# Varying an antibody Fv against a PadR-family protein

The surface covered by this antibody was mostly helical, with charged side chains interspersed among hydrophobic ones. It belonged to an archaeal protein containing a PadR transcription regulator N-terminal domain.

Target sequence: MVAEHPLANGISVRAFRTGFLKLAILQLVGARPMHGYAIMKEIERLTTSGWRPSPGSIYPTLQELVDSGLLSSRPEGRKQVYEITPLGERVLADALEHTRRGIVSLQKLLDYRPE

Starting Fv: VH: EVQLVESGGGLVQPGGSLRLSCAASGFTFSLYVMNWVRQAPGKGLEWVGEIAILALRYTTHYAESVKGRFTISRDDSKNSLYLQMNSLKTEDTAVYYCARFHVFGNSWLDDDEDYSPWGQGTTVTVSS VL: DIVMTQTPLSLSVTPGQPASISCKSSQSLSLKNVNFYLNWVLQKPGQSPQRLIYEISSRDSGVPDRFSGSGSGTDFTLKISRVEAEDVGVYYCMQMGGSPTFGQGTKLEIK

Predicted starting complex, target first:
């Protein structure tokens, strides 16, 4: 078995999915309050590969966003409903702007041609 | 050049109404949460409220002192922010500023384009 | 609402001497792994407010390195290592951990 290269860990699909997960949660919950299962289903629908975050990844991420003040949660029956806070709204707006600029930069990088 | 220019201030009697405008230029206005801040004569700054972006359904939040009387709106096609002020009181007398505040979380980009413009202000006087 | 309390409210400083402004919040602003909740704003005489410091300690573009911000939790400080004549104005702390609120302002004057 070939040992995993340290640089490959830094540019892995997992690192990309972690950043996408936080942004996706904020955008989905920003549109309307949602519980965790609905968030998982909607992320699966939005990705071309049908990627579904596991409960083991999504619930700790939701808690981190609550602890950071970007989401709030309340019980609704046996489920937790998440809602974006005013701070979260401001963070999401900035994050979306920076992400759009990053996509442009990444496309330029992917199109790089030495001359 | 980034600019925010307020207009619409003036003299109004208590109980009256007034609408302020803020014209934005030099940046993509539709991408930013926008704020109104006021400053009563000889006093400090007081946040009035904010309006979020289209992705957040233009949700608004207000300071308790103006809730129910003031309404913030925007027209992204005109790069314009508005403040409708109803049931005005003498304590609403102030210079009104529009502003973009810096708030960011983790990002794909560096922060070298991060700045927080304020307009020059427009004066509202509420008196009998 | 989170109340921001500044001390002193007025400060008169001999040019070249240091100045320090304290800002205390009524609730902790310590949010895990985030620091964008506390800014400092300067309003020079006859001018509109302008941001000076963001994210507790980051200087805005064009702000001299004699300005520094620090703090956490409920206690935040703006320091000017050597006050100059151009530094006169009113300094406000502003929190964005909840609905934005400002301190009362600290008027800085030259002796």
């Amino acid at each position: 078995m070939v040992a995993e290269h340290p640089l490959a860990n830094g540019i892995s699909v997992r690192a990309f999915r972690t950043g996408f997960l936080k942004l996706a949660i904020l955008q989905l919950v920003g549109a309307r309050p949602m519980h965790g299962y609905a968030i998982m289903k909607e992320i699966e629908r939005l990705t071309t590969s049908g990627w579904r975050p596991s409960p083991g990844s999504i619930y700790p991420t939701l808690q981190e966003l609550v602890d950071s003040g970007l989401l709030s949660s309340r019980p609704e029956g046996r489920k937790q409903v998440y809602e974006i806070t005013p701070l979260g709204e401001r963070v999401l707006a900035d994050a979306l702007e920076h992400t759009r600029r990053g996509i442009v930069s990444l496309q330029k990088l992917l199109d790089y041609r030495p001359e | 050049e980034v600019q925010l220019v307020e207009s619409g201030g003036g003299l109004v009697q208590p109980g009256g109404s007034l609408r302020l405008s803020c014209a934005a230029s030099g940046f993509t206005f539709s991408l930013y949460v926008m704020n109104w801040v006021r400053q009563a004569p000889g006093k400090g700054l007081e946040w009035v409220g904010e309006i979020a972006i289209l992705a957040l359904r233009y949700t608004t939040h207000y300071a308790e002192s103006v809730k129910g009387r003031f309404t913030i709106s925007r027209d992204d096609s005109k790069n314009s922010l508005y403040l409708q002020m109803n049931s005005l009181k003498t304590e609403d007398t102030a210079v009104y500023y529009c502003a973009r505040f810096h708030v960011f979380g983790n990002s794909w980009l560096d922060d070298d384009e991060d700045y927080s413009p304020w307009g020059q202000g427009t004066t509202v006087t509420v008196s009998s | 609402d989170i109340v921001m309390t500044q001390t002193p409210l007025s400060l008169s400083v001999t040019p070249g001497q240091p100045a320090s402004i304290s800002c205390k919040s009524s609730q902790s602003l310590s949010l895990k792994n985030v620091n964008f909740y506390l800014n400092w704003v300067l309003q020079k005489p006859g001018q509109s407010p302008q941001r000076l410091i963001y994210e507790i300690s980051s200087r805005d573009s064009g702000v001299p390195d004699r300005f520094s911000g620090s703090g956490s939790g409920t206690d935040f400080t703006l320091k000017i290592s050597r006050v100059e004549a151009e530094d006169v104005g009113v300094y406000y702390c502003m929190q964005m951990g909840g609905s934005p609120t400002f301190g009362q302002g600290t008027k800085l004057e030259i002796k």

Numbering runs sequentially along each chain and follows no antibody scheme. All structures and binding effects here were computed, not measured, and may be mistaken.

## Round 1: heavy-chain L31S

Heavy-chain Leu31, in CDR-H1, lay against the target's Glu97 and Arg100. Predicted affinity after L31S stood above that of the starting design, making this the running best.

Serine hydrogen-bonded to Glu97, although heavy-chain Tyr32 lost its own bond to that residue. A polar side chain probably suited this charged patch better than leucine.

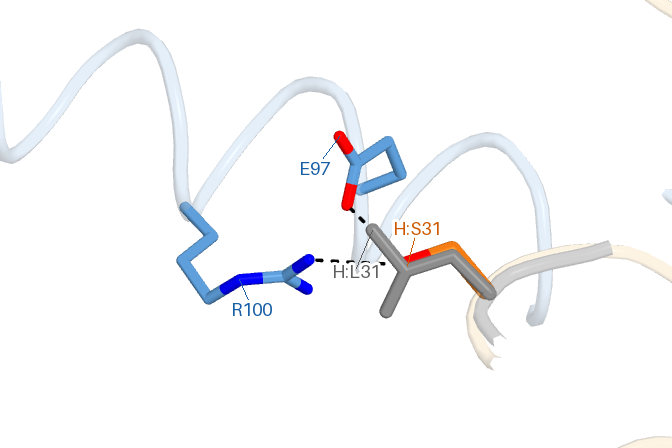
Heavy-chain L31S, with the old side chain in gray, the new one in orange, and target Glu97 and Arg100 in blue. Each close-up shows one of several predicted models, with close polar atoms joined by dashes; the text goes by what most predictions agree on, which may be fewer bonds.

## Round 2: heavy-chain S31N and L56R

Heavy-chain Ser31 bonded to target Glu97, while heavy-chain Leu56, in CDR-H2, nestled among target Gly30, Ile84, Glu89 and Leu92. The predicted consequence of S31N with L56R was much worse binding, and both were dropped.

The complex could not be modelled reliably, so no contacts were available to explain the loss or assign it to either change.

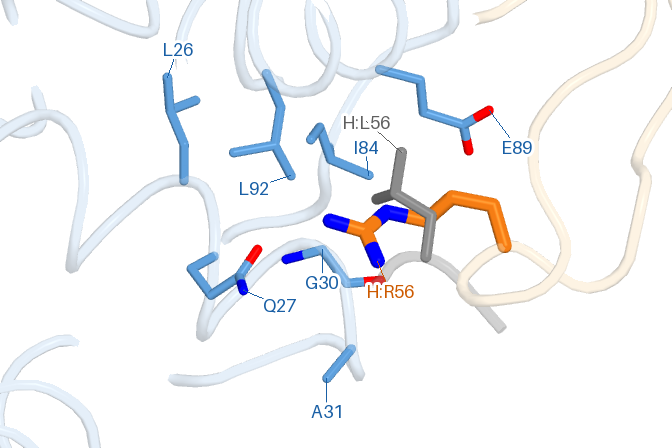
Heavy-chain L56R, with target residues including Gly30, Ile84, Glu89 and Leu92.

## Round 3: heavy-chain V33I and light-chain P100I

Heavy-chain Val33 (CDR-H1) and light-chain Pro100 (CDR-L3) both touched target Arg90. The variant with isoleucine at both positions was predicted to gain affinity and became the running best.

Both isoleucines kept the Arg90 contact, and heavy-chain Ile33 also reached target Glu89 and Ala93. Fuller coverage of the helix may have helped, though neither change was tested alone.

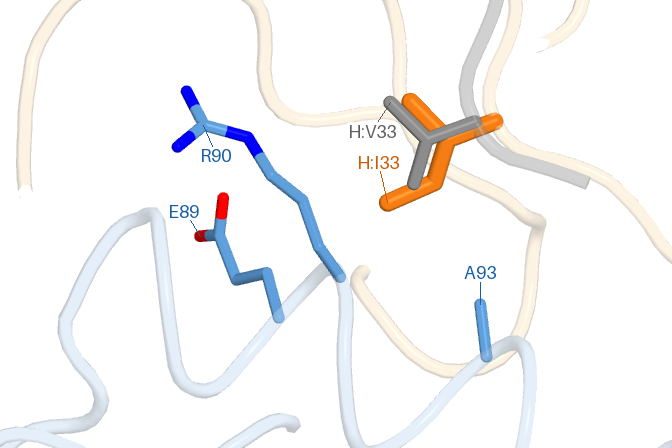
Heavy-chain V33I beside target Glu89, Arg90 and Ala93.

## Round 4: heavy-chain L56R

Here arginine replaced heavy-chain Leu56, the neighbor of target Gly30, Ile84, Glu89 and Leu92, with no accompanying change. L56R greatly weakened predicted binding, so leucine stayed.

Arginine formed a salt bridge with Glu89 but gave up Ile84 and Leu92, and heavy-chain Ile53 came away from target Ala93. The charge pair apparently could not repay the lost hydrophobic packing.

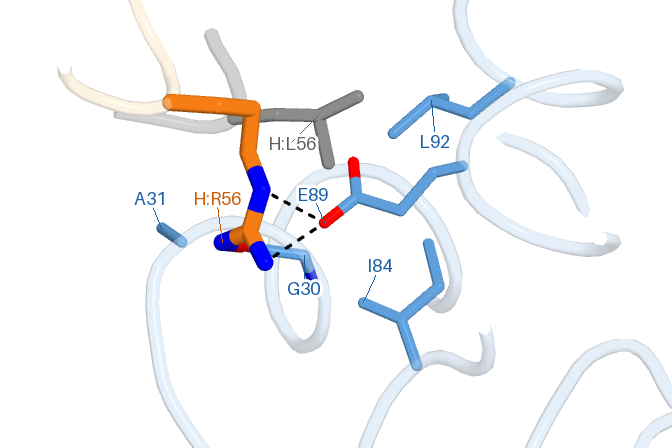
Heavy-chain L56R among target Gly30, Ala31, Ile84, Glu89 and Leu92.

## Round 5: heavy-chain D110E

Heavy-chain Asp110, in CDR-H3, hydrogen-bonded to target His98 and formed a salt bridge with target Arg101. In simulations, the D110E variant bound about as favorably as the running best, which stayed unchanged.

The longer glutamate exchanged those contacts for a hydrogen bond to target Ser105, seemingly an even trade.

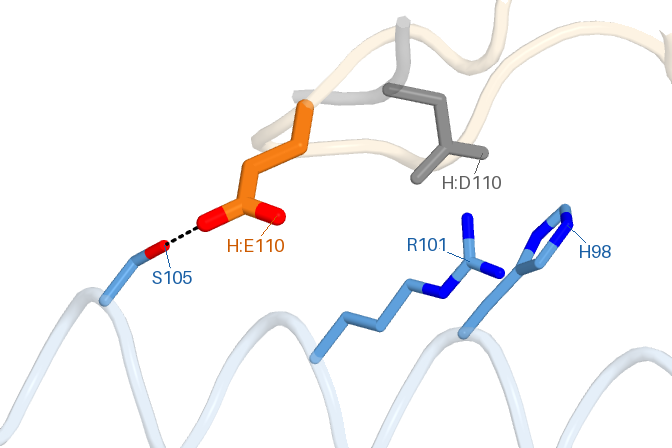
Heavy-chain D110E near target His98, Arg101 and Ser105.

## Round 6: heavy-chain I33E and light-chain K32H

Heavy-chain Ile33 rested on target Glu89, Arg90 and Ala93. Light-chain Lys32, in CDR-L1, bonded through its backbone to target Asp67 and Ser68. Under I33E and K32H, computed affinity went down sharply, and the pair was discarded.

No trustworthy structure emerged. Glutamate might have been repelled by Glu89 while sacrificing hydrophobic contact, but the histidine could also have been responsible.

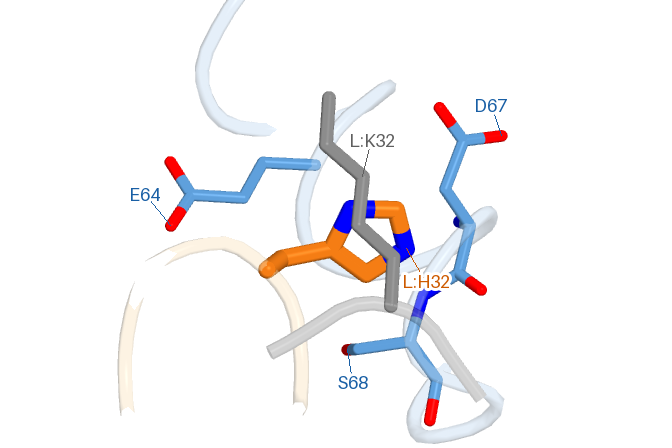
Light-chain K32H near target Glu64, Asp67 and Ser68.

## Round 7: light-chain Y37P

Light-chain Tyr37, in CDR-L1, had no consistent contact with the target. Modelled affinity after Y37P stood above that of the running best, and the change was carried forward.

Proline settled against target Leu87, and heavy-chain Trp108 gained contact with target His98, while CDR-L1 lost some contacts with target Ser68, Gly69 and Val91. The compact ring may have suited Leu87, or its restricted backbone may have reshaped the loop.

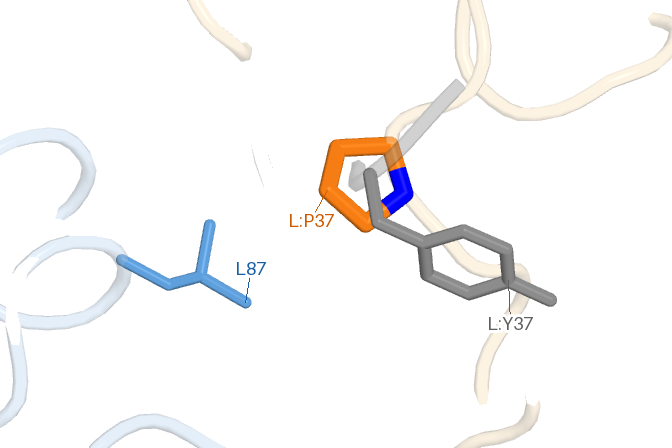
Light-chain Y37P beside target Leu87.

## Round 8: light-chain M96L and G97R

In CDR-L3, the backbone of light-chain Met96 bonded to target Arg90, and light-chain Gly97 only grazed target Leu87 and Arg90. For M96L with G97R, the prediction was that binding worsened, so neither was kept.

Local contacts looked much the same, but heavy-chain Val103 and Phe104 lost their backbone hydrogen bonds to target Asp94. One or both changes may have displaced CDR-H3.

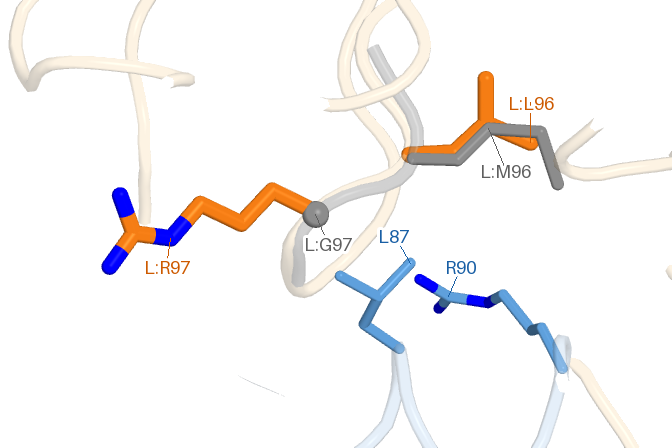
Light-chain M96L and G97R with target Leu87 and Arg90.

## Round 9: heavy-chain S31R

In the running best, heavy-chain Ser31 hydrogen-bonded to target Glu97 and Arg100. The S31R variant was predicted to keep roughly the same affinity, and serine was retained.

Arginine made a salt bridge with Glu97 but brought its positive charge close to Arg100. Attraction and repulsion plausibly offset each other.

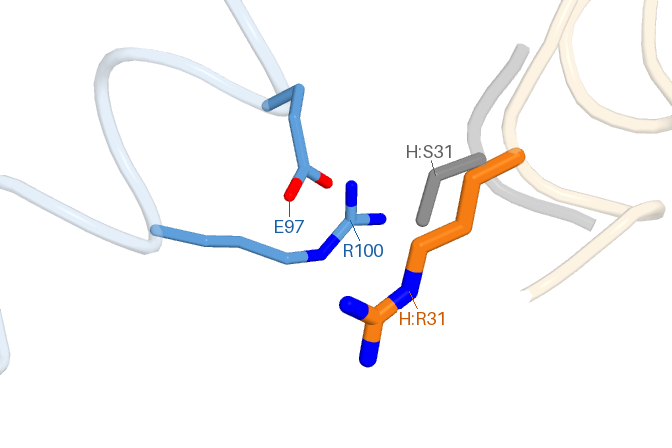
Heavy-chain S31R with target Glu97 and Arg100.

## Round 10: heavy-chain F104M and light-chain I100F

Heavy-chain Phe104, in CDR-H3, covered target Val91, Asp94 and Ala95, and light-chain Ile100 touched target Arg90. Together, F104M and I100F weakened modelled binding and were set aside.

Methionine no longer reached Val91, while the new phenylalanine still met Arg90. Heavy-chain Ile33 and His102 also lost packing against target Glu89 and Asp94, respectively. A looser fit along the helix seemed likely, with either change a possible cause.

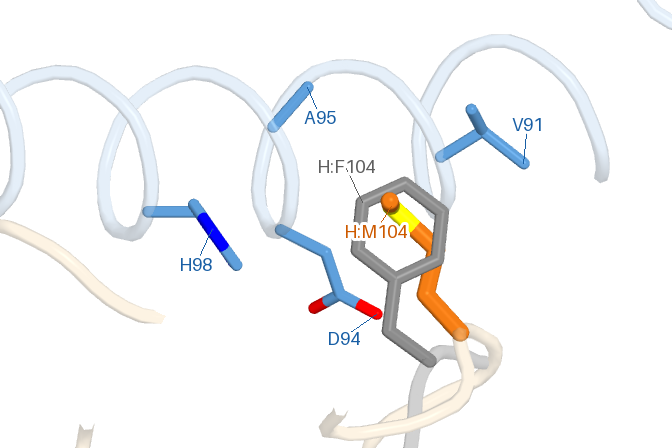
Heavy-chain F104M near target Val91, Asp94, Ala95 and His98.

## Round 11: heavy-chain L56R and light-chain G98Q

Heavy-chain Leu56 still sat among target Gly30, Ile84, Glu89 and Leu92, and light-chain Gly98 (CDR-L3) bonded through its backbone to target Arg90. In simulations, the variant with L56R and G98Q bound far less favorably than the running best and was rejected.

Arginine retained only Gly30. Glutamine traded the Arg90 bond for hydrogen bonds to target Thr85 and the backbones of target Gly69 and Leu87. Given round 4, losing leucine was probably enough to explain the drop, leaving glutamine's own effect unknown.

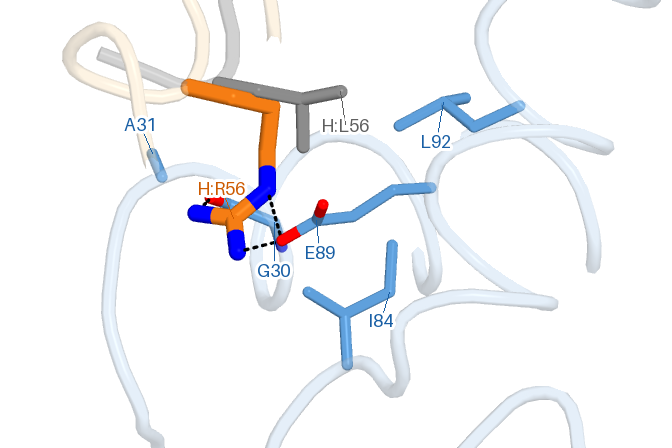
Heavy-chain L56R with target Gly30, Ala31, Ile84, Glu89 and Leu92.

## Round 12: heavy-chain I53F

Heavy-chain Ile53, in CDR-H2, leaned on target Ala93. Under I53F, predicted affinity held about steady, and isoleucine remained.

The ring additionally reached target Leu96, but contacts elsewhere disappeared, including CDR-H1 hydrogen bonds to target Glu97 and Arg101. Those losses may have cancelled the extra packing.

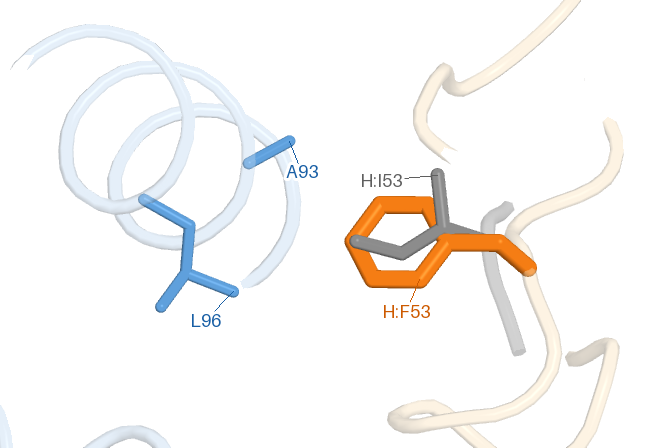
Heavy-chain I53F beside target Ala93 and Leu96.

## Round 13: heavy-chain W108L

Heavy-chain Trp108, in CDR-H3, lay across target His98 and Arg101. Computed affinity after W108L stood about level with that of the running best, and the change was not adopted.

Leucine lost Arg101 but still touched His98 and added a backbone hydrogen bond to it, suggesting that a large aromatic ring was dispensable here.

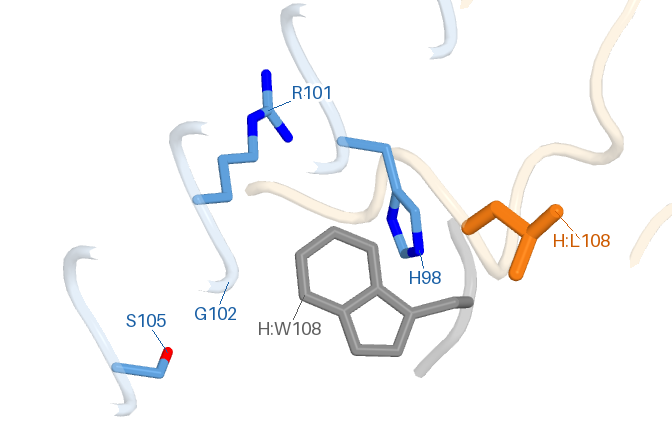
Heavy-chain W108L near target His98, Arg101, Gly102 and Ser105.

## Round 14: heavy-chain E113P and light-chain M96G

Heavy-chain Glu113 (CDR-H3) formed a salt bridge with target Arg101, and the light-chain Met96 backbone bonded to target Arg90. The computed effect of E113P with M96G was worse binding, so both were dropped.

Glycine preserved the Arg90 bond, but proline made no lasting target contact. Heavy-chain Val103 and Phe104 again lost their backbone bonds to target Asp94. The missing salt bridge, a shifted CDR-H3, or both could have contributed.

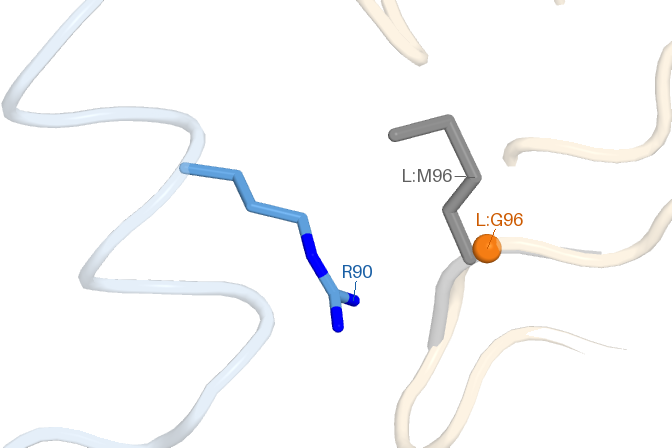
Light-chain M96G beside target Arg90.

## The resulting design

The best design overall came from round 7 and carried heavy-chain L31S and V33I with light-chain Y37P and P100I. It was predicted to bind far better than the start, with a confidently modelled interface.

Final Fv: VH: EVQLVESGGGLVQPGGSLRLSCAASGFTFSSYIMNWVRQAPGKGLEWVGEIAILALRYTTHYAESVKGRFTISRDDSKNSLYLQMNSLKTEDTAVYYCARFHVFGNSWLDDDEDYSPWGQGTTVTVSS VL: DIVMTQTPLSLSVTPGQPASISCKSSQSLSLKNVNFPLNWVLQKPGQSPQRLIYEISSRDSGVPDRFSGSGSGTDFTLKISRVEAEDVGVYYCMQMGGSITFGQGTKLEIK

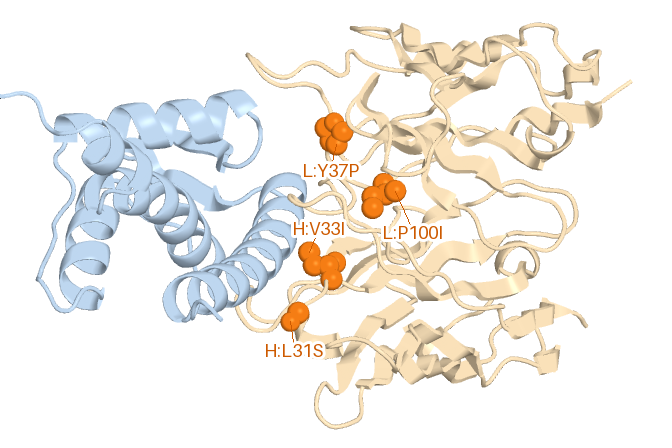
The final complex, with the target in pale blue, the binder in pale orange, and side chains that differ from the start as orange spheres.

## What this target wants from a binder

The predictions favored a close fit along the target helix from Pro86 to Arg101. Target Arg90 was held by a salt bridge from heavy-chain Glu50 and by the CDR-L3 backbone, and target Asp94 by the backbones of heavy-chain Val103 and Phe104.

Around those polar contacts, they favored hydrophobic side chains: leucine at heavy-chain 56, proline at light-chain 37, and isoleucines, tested together, at heavy-chain 33 and light-chain 100. Heavy-chain 31, facing target Glu97 and Arg100, did best with a polar residue, either serine or arginine. Heavy-chain 53, 108 and 110 each tolerated the one alternative tried.

The clearest thing to avoid was arginine at heavy-chain 56, even when it formed a salt bridge. Paired changes also cautioned, less specifically, against glutamate at heavy-chain 33 and against replacing heavy-chain Phe104, heavy-chain Glu113 or light-chain Met96. Both variants that lost the CDR-H3 backbone bonds to target Asp94 were predicted to bind more weakly.